# Side-chain replacements in a nanobody against a YueH-like protein

Target, a YueH-like protein from Salinicoccus: MLQIQTSINDARMPVFIFPHEERNTYIVSIPDMNFSLEYSRALTEADQAEEIVLHLFNVMDEAACEAVARDITRATSTK

Starting binder, a 122-residue nanobody (VHH): QVQLVESGGGSVQPGESLRLSCQASGRPFSVLIMAWYRQAPGKQRELVARISRNGDIKYGDSAWGRFTISRDNTRNTVYLQMTSLNVEDTAVYYCNGKSFIWTGELEVYDYWGRGTQVTVSS

In silico complex, binder last:
């Protein structure tokens, strides 16, 4: 399980990222926003970011969605 | 780069319908997330509808049940079919295209049209 900090509207919040090995997915939780999402690890990084942003739009503004998606994809990428 | 051109706006009476179109040029249309936003005078710009590259659709609260977004990748065009229009739908409607690029870091590109006016009045 990964845990990162992200900034939403100048507040720092924990984001929990669970790699679900059996399903080959990530499960992302932002408890402070009552948000969770499961998406495929087989997607490209850009497609993973798109999935994250499209769902985050329900709970935060567009700029915040992109910033949070960037933080998550940075944490899950391998270099 | 991408250019977006909206059309189909105009003046109508309450209860009537309009179909907005947005034609894209530049980047391959098929890689863009397309959306319609609107802004009424004195209000913040709001999402009307979004359609992903794969055709997954999300509607904003104002569009529920009355508007339909669709895309035609062979014509590089996204549409907004608006029905049962009322005075509260009066706004400038903007086409938006968004692409996500991974270069070792996430890069997000937004493209906006100039907007088309929709006016609903009796």
């Amino acid at each position: 399980m990964l845990q990162i900090q992200t900034s939403i509207n100048d507040a720092r919040m924990p984001v929990f990222i669970f790699p679900h090995e059996e399903r080959n997915t990530y499960i992302v939780s932002i408890p402070d926003m009552n948000f969770s999402l499961e998406y495929s690890r087989a997607l490209t990084e850009a497609d993973q970011a798109e999935e994250i942003v499209l769902h985050l739009f329900n709970v935060m503004d567009e700029a915040a969605c992109e910033a949070v998606a960037r933080d998550i994809t940075r944490a899950t990428s391998t270099k | 780069q991408v250019q977006l051109v909206e059309s189909g706006g105009g003046s109508v009476q309450p209860g009537e319908s309009l179909r907005l179109s947005c034609q894209a040029s530049g980047r391959p249309f098929s890689v863009l997330i397309m959306a319609w936003y609107r802004q009424a005078p004195g209000k913040q710009r709001e999402l009307v509808a979004r359609i992903s590259r794969n055709g997954d659709i999300k509607y904003g609260d104002s569009a529920w049940g009355r508007f339909t977004i669709s895309r035609d990748n062979t014509r590089n065009t996204v549409y907004l079919q608006m029905t049962s229009l009322n005075v509260e739908d009066t706004a400038v409607y903007y086409c938006n295209g968004k692409s996500f690029i991974w270069t070792g870091e996430l890069e997000v590109y937004d493209y906006w049209g100039r907007g088309t006016q929709v006016t609903v009045s009796s």

The site lay on the target's helices, where acidic residues (Glu45, Asp47, Glu50, Glu62, Glu66) and basic ones (Arg70, Arg74) accompanied nonpolar ones (Ala49, Val53, Leu54, Phe57, Ala69). The starting nanobody engaged it mainly through CDR2 and CDR3, with Ile33 contributing from CDR1. Numbering is sequential along each chain and follows no antibody scheme.

All structures and effects reported here came from a structural model and remain plausible but untested predictions. Each round applied several replacements to the current lead, initially the starting nanobody, and was judged against it.

## Round 1: Arg53Tyr/Trp102Tyr/Glu105Ser/Leu106Asp

Arg53Tyr/Trp102Tyr/Glu105Ser/Leu106Asp was strongly disfavored by the calculation, which found no reliable binding mode. Binder Arg53 had formed salt bridges with target Asp47 and Glu50, as had binder Glu105 with target Arg74, and neutral side chains could not preserve these. Aspartate also introduced a charge where Leu106 had lain against target Ala49, Ala69 and Arg70, a probable further cost.

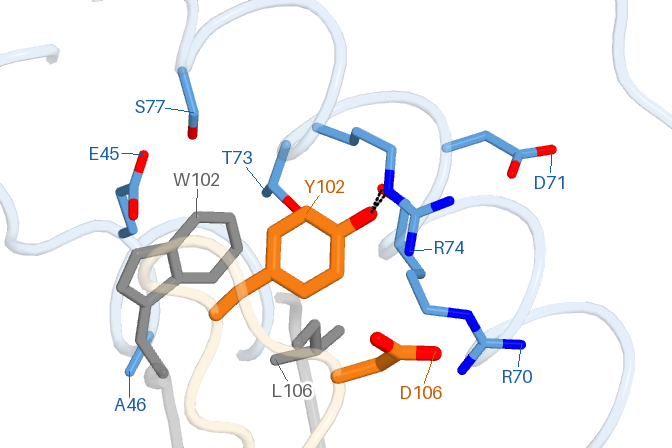
Trp102Tyr and Leu106Asp near target Glu45, Arg70 and Thr73, with old side chains in gray, new ones in orange and target residues in blue. Only one of the repeated predictions is pictured each time, with dashes for its possible hydrogen bonds; the text counts only contacts that most of the models share.

## Round 2: Arg53Thr/Lys58Ile/Trp102Phe

Arg53Thr/Lys58Ile/Trp102Phe left predicted affinity essentially unchanged, and the starting design was retained. In CDR2, Thr53 exchanged two salt bridges for hydrogen bonds and packing with target Glu50. Ile58 settled against target Leu54 and Phe57, whereas lysine had only grazed that area. In CDR3, Phe102 kept the tryptophan's contacts with target Glu45, Thr73 and Ser77. Gains and losses may have cancelled.

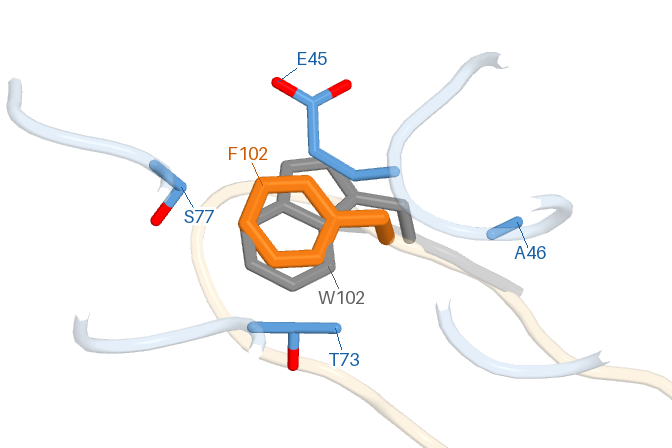
Trp102Phe beside target Glu45, Ala46, Thr73 and Ser77.

## Round 3: Lys58Ile/Trp102Phe/Thr103Asp

With Lys58Ile/Trp102Phe/Thr103Asp, the modelled interaction got stronger, and this variant became the current lead. Ile58 again covered target Leu54 and Phe57, a natural match for a nonpolar side chain, and Phe102 now also reached target Ala46. Binder Asp110 no longer sat near the like charges of target Glu62 and Glu66. Position 103 made no lasting contact before or after. Keeping the charge at 53 may explain the advantage over round 2, although Asp103 could have contributed indirectly.

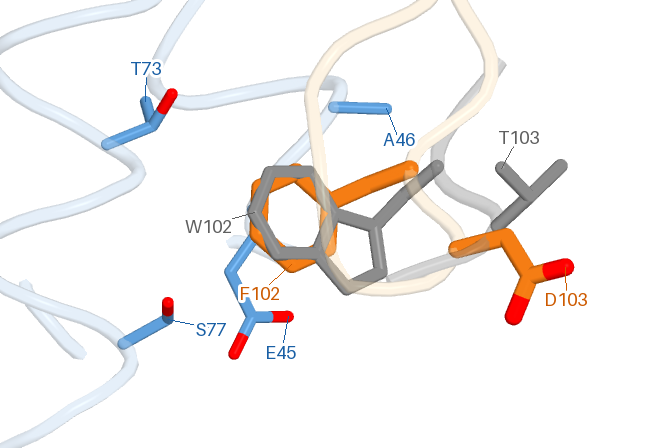
Trp102Phe and Thr103Asp with target Glu45, Ala46, Thr73 and Ser77.

## Round 4: Ile58Glu/Phe100Met/Phe102Tyr/Val108Pro

Computed binding fell sharply with Ile58Glu/Phe100Met/Phe102Tyr/Val108Pro, and the binder could not be placed with confidence. Glutamate was probably ill suited to target Leu54 and Phe57. Methionine removed the ring that Phe100 had laid on target Ala49, Glu50 and Val53, while proline may have distorted CDR3 where Val108 had met target Glu66.

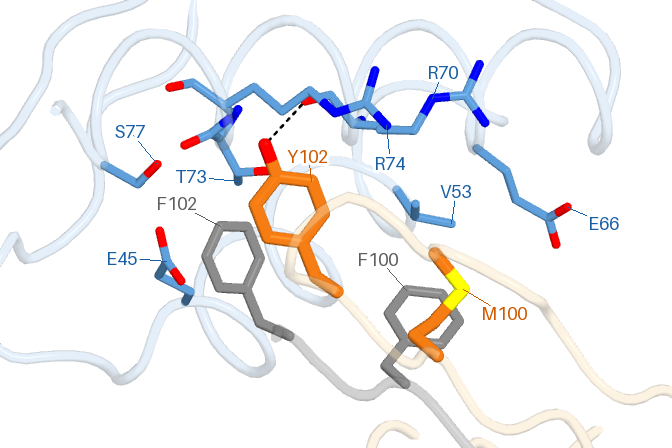
Phe102Tyr and Phe100Met with target Glu45, Val53, Thr73 and Ser77.

## Round 5: Ile33Gln/Ile58Gly/Phe102Trp/Leu106His

Ile33Gln/Ile58Gly/Phe102Trp/Leu106His was predicted to destabilize the complex severely, leaving no dependable structure to inspect. Glycine deleted the side chain covering target Leu54 and Phe57. Polar residues also replaced Ile33, which had rested on target Glu50, and Leu106. Lost hydrophobic packing was a likely cause.

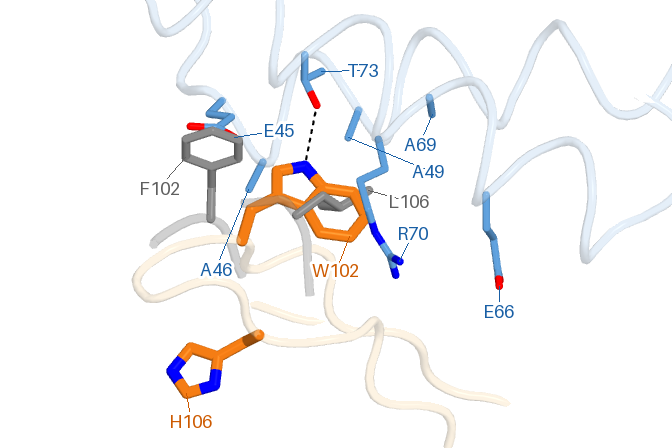
Phe102Trp and Leu106His among target Glu45, Ala49, Ala69 and Arg70.

## Round 6: Ile33His/Phe100Ile/Ile101Arg/Phe102Gln

Predicted affinity was much lower for Ile33His/Phe100Ile/Ile101Arg/Phe102Gln, whose orientation on the target was uncertain. Ile101 had made no persistent contact, so suspicion fell more on the other positions, particularly the removal of both CDR3 phenylalanines, which together had covered target residues from Glu45 to Val53.

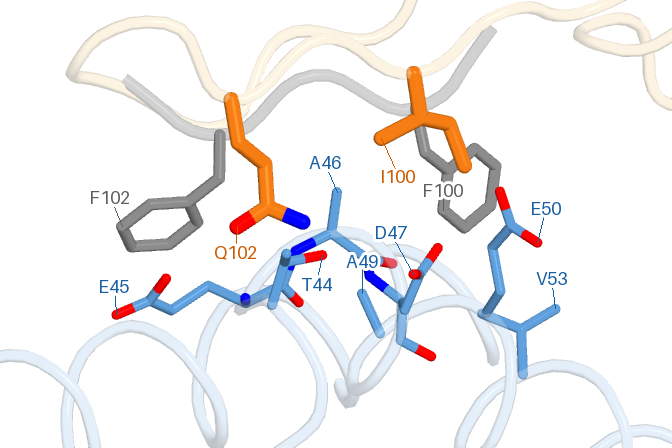
Phe100Ile and Phe102Gln, laid onto the earlier design's pose, near target Glu45, Ala49, Glu50 and Val53.

## Round 7: Val31Asp/Arg53Lys

Computed binding went up with Val31Asp/Arg53Lys, and both replacements were carried forward. Lys53 preserved the salt bridges to target Asp47 and Glu50 and added packing against Glu50, suggesting that it fitted this acidic pair more closely than arginine. Position 31 in CDR1 had no stable contact in either form, although an indirect effect could not be excluded.

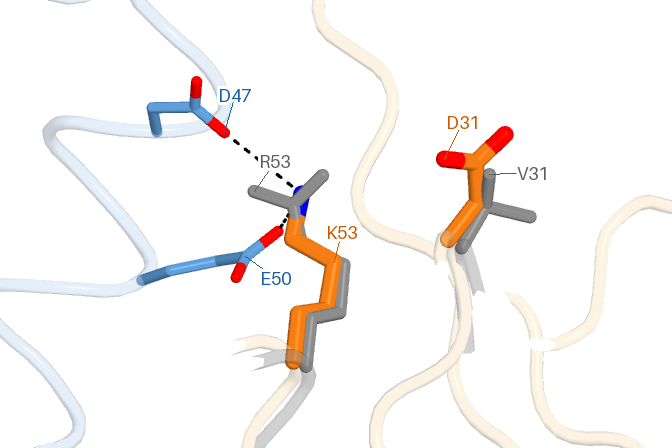
Arg53Lys and Val31Asp with target Asp47 and Glu50.

## Round 8: Ile33Val/Asp56Gly/Ile101Val/Val108Ile

The calculation favored Ile33Val/Asp56Gly/Ile101Val/Val108Ile, making it the current lead. Val33 still rested on target Glu50 and Ile108 on target Glu66, while Val101 brushed target Ala46. Gly56 gave up most of the aspartate's contact with target Leu54. Removing a negative charge near an acidic surface may have helped, but the contacts offered no clear explanation.

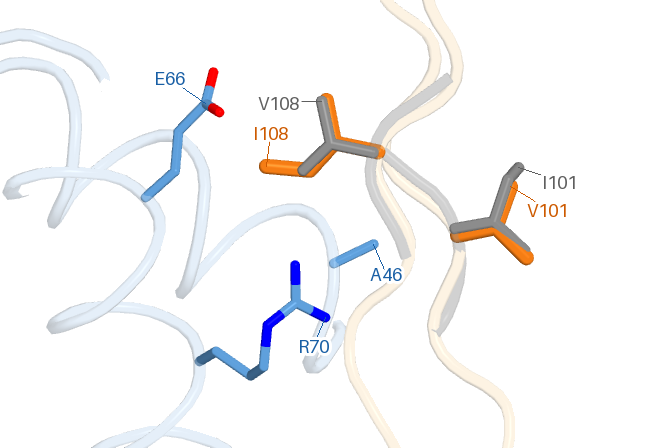
Val108Ile and Ile101Val with target Ala46, Glu66 and Arg70.

## Round 9: Phe100Met/Phe102His/Leu106Tyr

The modelled interaction became far weaker with Phe100Met/Phe102His/Leu106Tyr. Met100 lost target Ala49 and Val53. His102 hydrogen-bonded to target Glu45 and Ser77 but lost Ala46 and Thr73, and Tyr106 lacked the leucine's backbone hydrogen bond to target Arg70. Binder Arg50 left target Phe57 and formed salt bridges with Glu50, Glu62 and Glu66, while binder Lys53 parted from Glu50. The new polar contacts apparently did not make up for these losses.

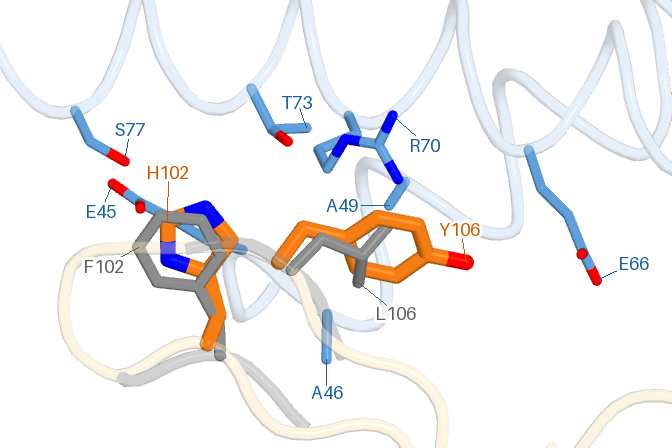
Leu106Tyr and Phe102His near target Glu45, Ala49, Arg70 and Ser77.

## Round 10: Ile57Met/Phe100Gly

Ile57Met/Phe100Gly lowered predicted affinity greatly and yielded no trustworthy complex. Binder Ile57 had only skimmed target Leu54, so the likelier cause was glycine at 100, which left nothing to cover target Ala49, Glu50 and Val53 and may have loosened CDR3.

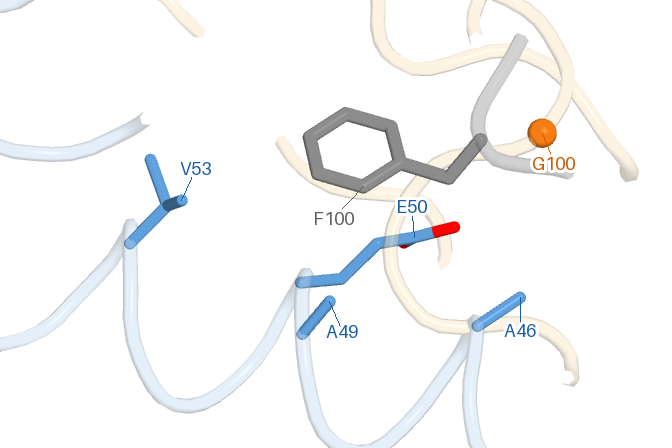
Phe100Gly, laid onto the earlier design's pose, beside target Ala49, Glu50 and Val53.

## Round 11: Glu105Gln/Leu106Phe

Glu105Gln/Leu106Phe was predicted to destabilize the complex markedly. Neutral Gln105 lost the salt bridge to target Arg74 and the packing on Arg70. Phe106 reached target Thr73 instead of Ala69, and its backbone hydrogen bond moved from Arg70 to Arg74, suggesting that the larger ring displaced the loop. As in round 9, binder Arg50 left target Phe57 and binder Lys53 lost target Glu50.

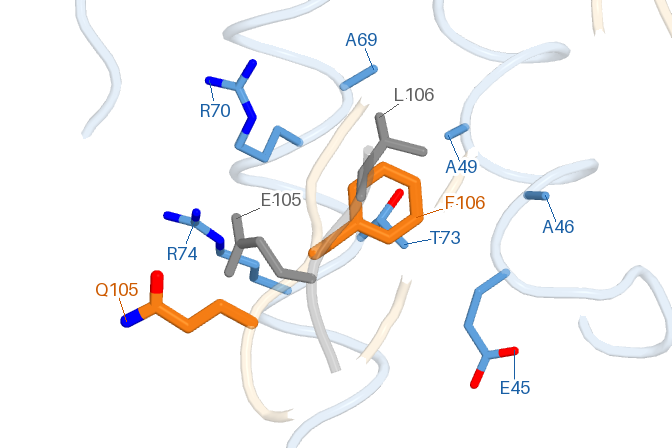
Leu106Phe and Glu105Gln with target Ala69, Arg70, Thr73 and Arg74.

## Round 12: Ile57Met/Ile58Pro/Ile108Thr

For Ile57Met/Ile58Pro/Ile108Thr, computed binding went down steeply. Neither Met57 nor Pro58 held a contact, so the isoleucine packing on target Leu54 and Phe57 was gone. Thr108 kept its contact with target Glu66 and added a hydrogen bond, but binder Asp110 again approached that like charge. The loss at 58 seemed the most direct explanation.

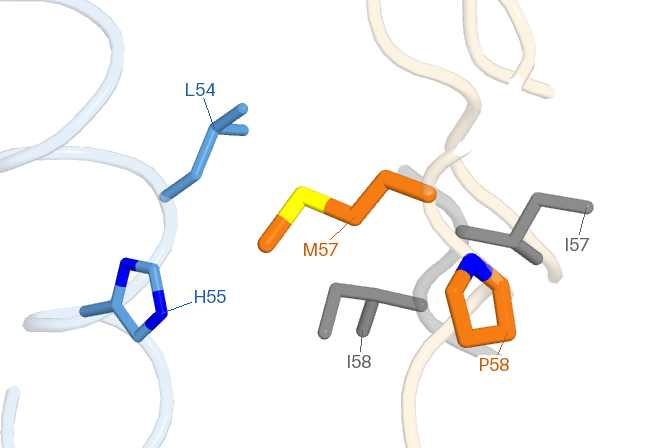
Ile58Pro and Ile57Met near target Leu54 and His55, with the old binder laid onto the new pose.

## Round 13: Phe102Lys/Gly104Ala/Glu107Pro

The calculation heavily disfavored Phe102Lys/Gly104Ala/Glu107Pro and gave no credible arrangement of the two chains. Lysine was probably a poor substitute for the ring spanning target Glu45, Ala46, Thr73 and Ser77, despite the nearby negative charge. Gly104 and Glu107 had made little or no contact, but alanine and proline could have restricted the shape of CDR3.

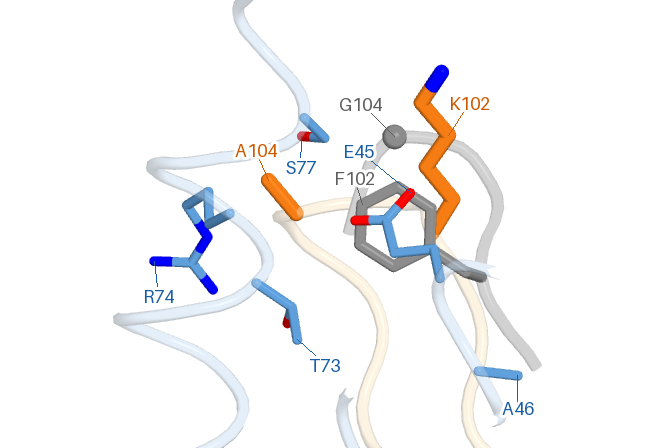
Phe102Lys and Gly104Ala with target Glu45, Thr73 and Ser77.

## Round 14: Gly56Ser/Phe102Trp

Predicted affinity was far lower with Gly56Ser/Phe102Trp. Ser56 lost the glycine's marginal contact with target Leu54. Trp102 kept target Glu45, Thr73 and Ser77 but not Ala46, and binder Glu105 stopped packing on target Arg70. These modest shifts did not account for so large a drop, especially as the starting design had accommodated tryptophan.

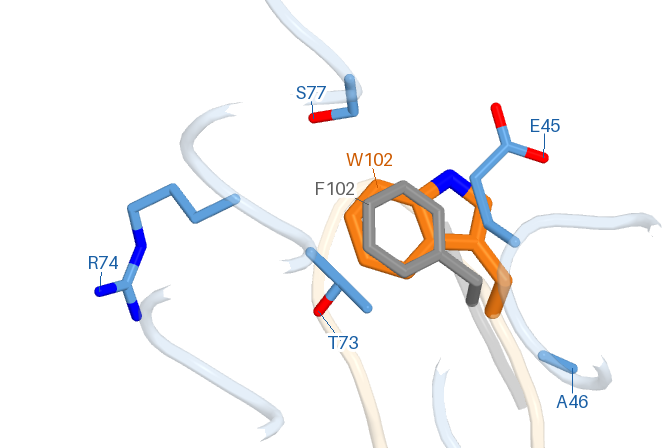
Phe102Trp beside target Glu45, Ala46, Thr73 and Ser77.

## Round 15: Ile57Val/Gly104Trp/Glu105Thr/Leu106Ala

Ile57Val/Gly104Trp/Glu105Thr/Leu106Ala made the modelled interaction much weaker, with no well-defined placement. Threonine could not form a salt bridge with target Arg74, and alanine was probably too short to span target Ala49, Ala69 and Arg70. Tryptophan may also have crowded the loop where glycine had just reached target Ser77.

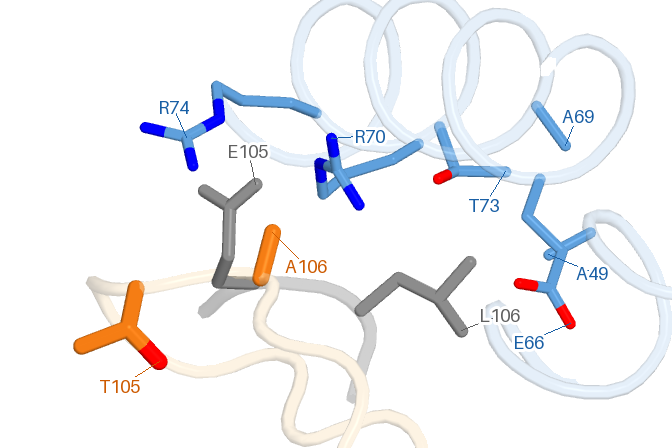
Leu106Ala and Glu105Thr near target Ala49, Ala69, Arg70 and Arg74.

## Round 16: Val33Thr/Ile108Ser

Computed binding dropped substantially with Val33Thr/Ile108Ser. Each hydroxyl formed a hydrogen bond in place of packing, Thr33 with target Glu50 and Ser108 with target Glu66. Binder Lys53 also lost target Glu50, which paired with binder Arg50. Nonpolar contact with these glutamates appeared more valuable than hydrogen bonds, for which water competes.

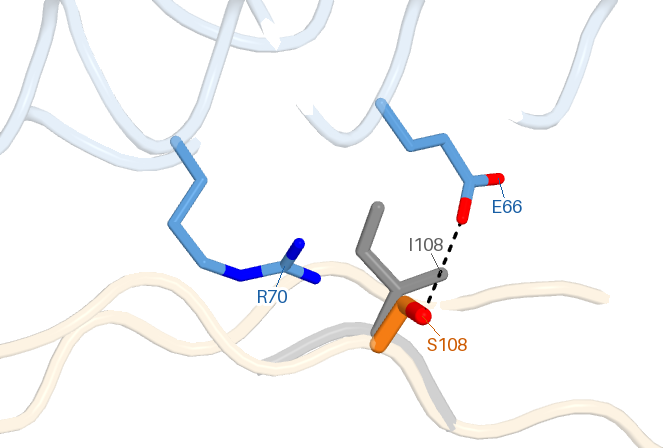
Ile108Ser with target Glu66 and Arg70.

## The resulting design and the site's preferences

The round 8 variant was the best overall, with a confidently modelled interface and much higher predicted affinity than the starting nanobody. It carried Val31Asp/Ile33Val/Arg53Lys/Asp56Gly/Lys58Ile/Ile101Val/Trp102Phe/Thr103Asp/Val108Ile.

Final sequence: QVQLVESGGGSVQPGESLRLSCQASGRPFSDLVMAWYRQAPGKQRELVARISKNGGIIYGDSAWGRFTISRDNTRNTVYLQMTSLNVEDTAVYYCNGKSFVFDGELEIYDYWGRGTQVTVSS

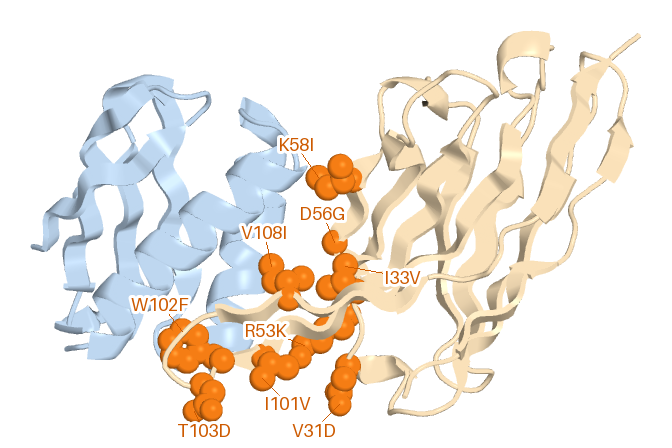
The whole final complex, with the target in pale blue, the binder in pale orange and side chains that differ from the start as orange spheres.

Because replacements always came in groups, preferences at single positions remained inferences. The predictions favored a hydrophobic CDR3 surface: Phe100 on target Ala49, Glu50 and Val53, Phe102 on target Glu45, Ala46, Thr73 and Ser77, and Leu106 on target Ala49, Ala69 and Arg70. They also favored aliphatic side chains at 58, over target Leu54 and Phe57, and at 33 and 108, against target Glu50 and Glu66.

Complementary charges accompanied this packing, with binder Lys53 facing target Asp47 and Glu50, and binder Glu105 facing target Arg74. Several binder residues took part but were never varied: Lys98 paired with target Glu62 and Glu66, Tyr37 hydrogen-bonded to target Glu62, and Leu47 and Arg50 rested on target Phe57.

The predictions argued against designs that removed the ring at 100, resized Leu106, neutralized Glu105, or put polar residues, glycine or proline at the packing positions. Despite the target's many charges, they favored keeping close nonpolar contact over trading it for additional hydrogen bonds or salt bridges.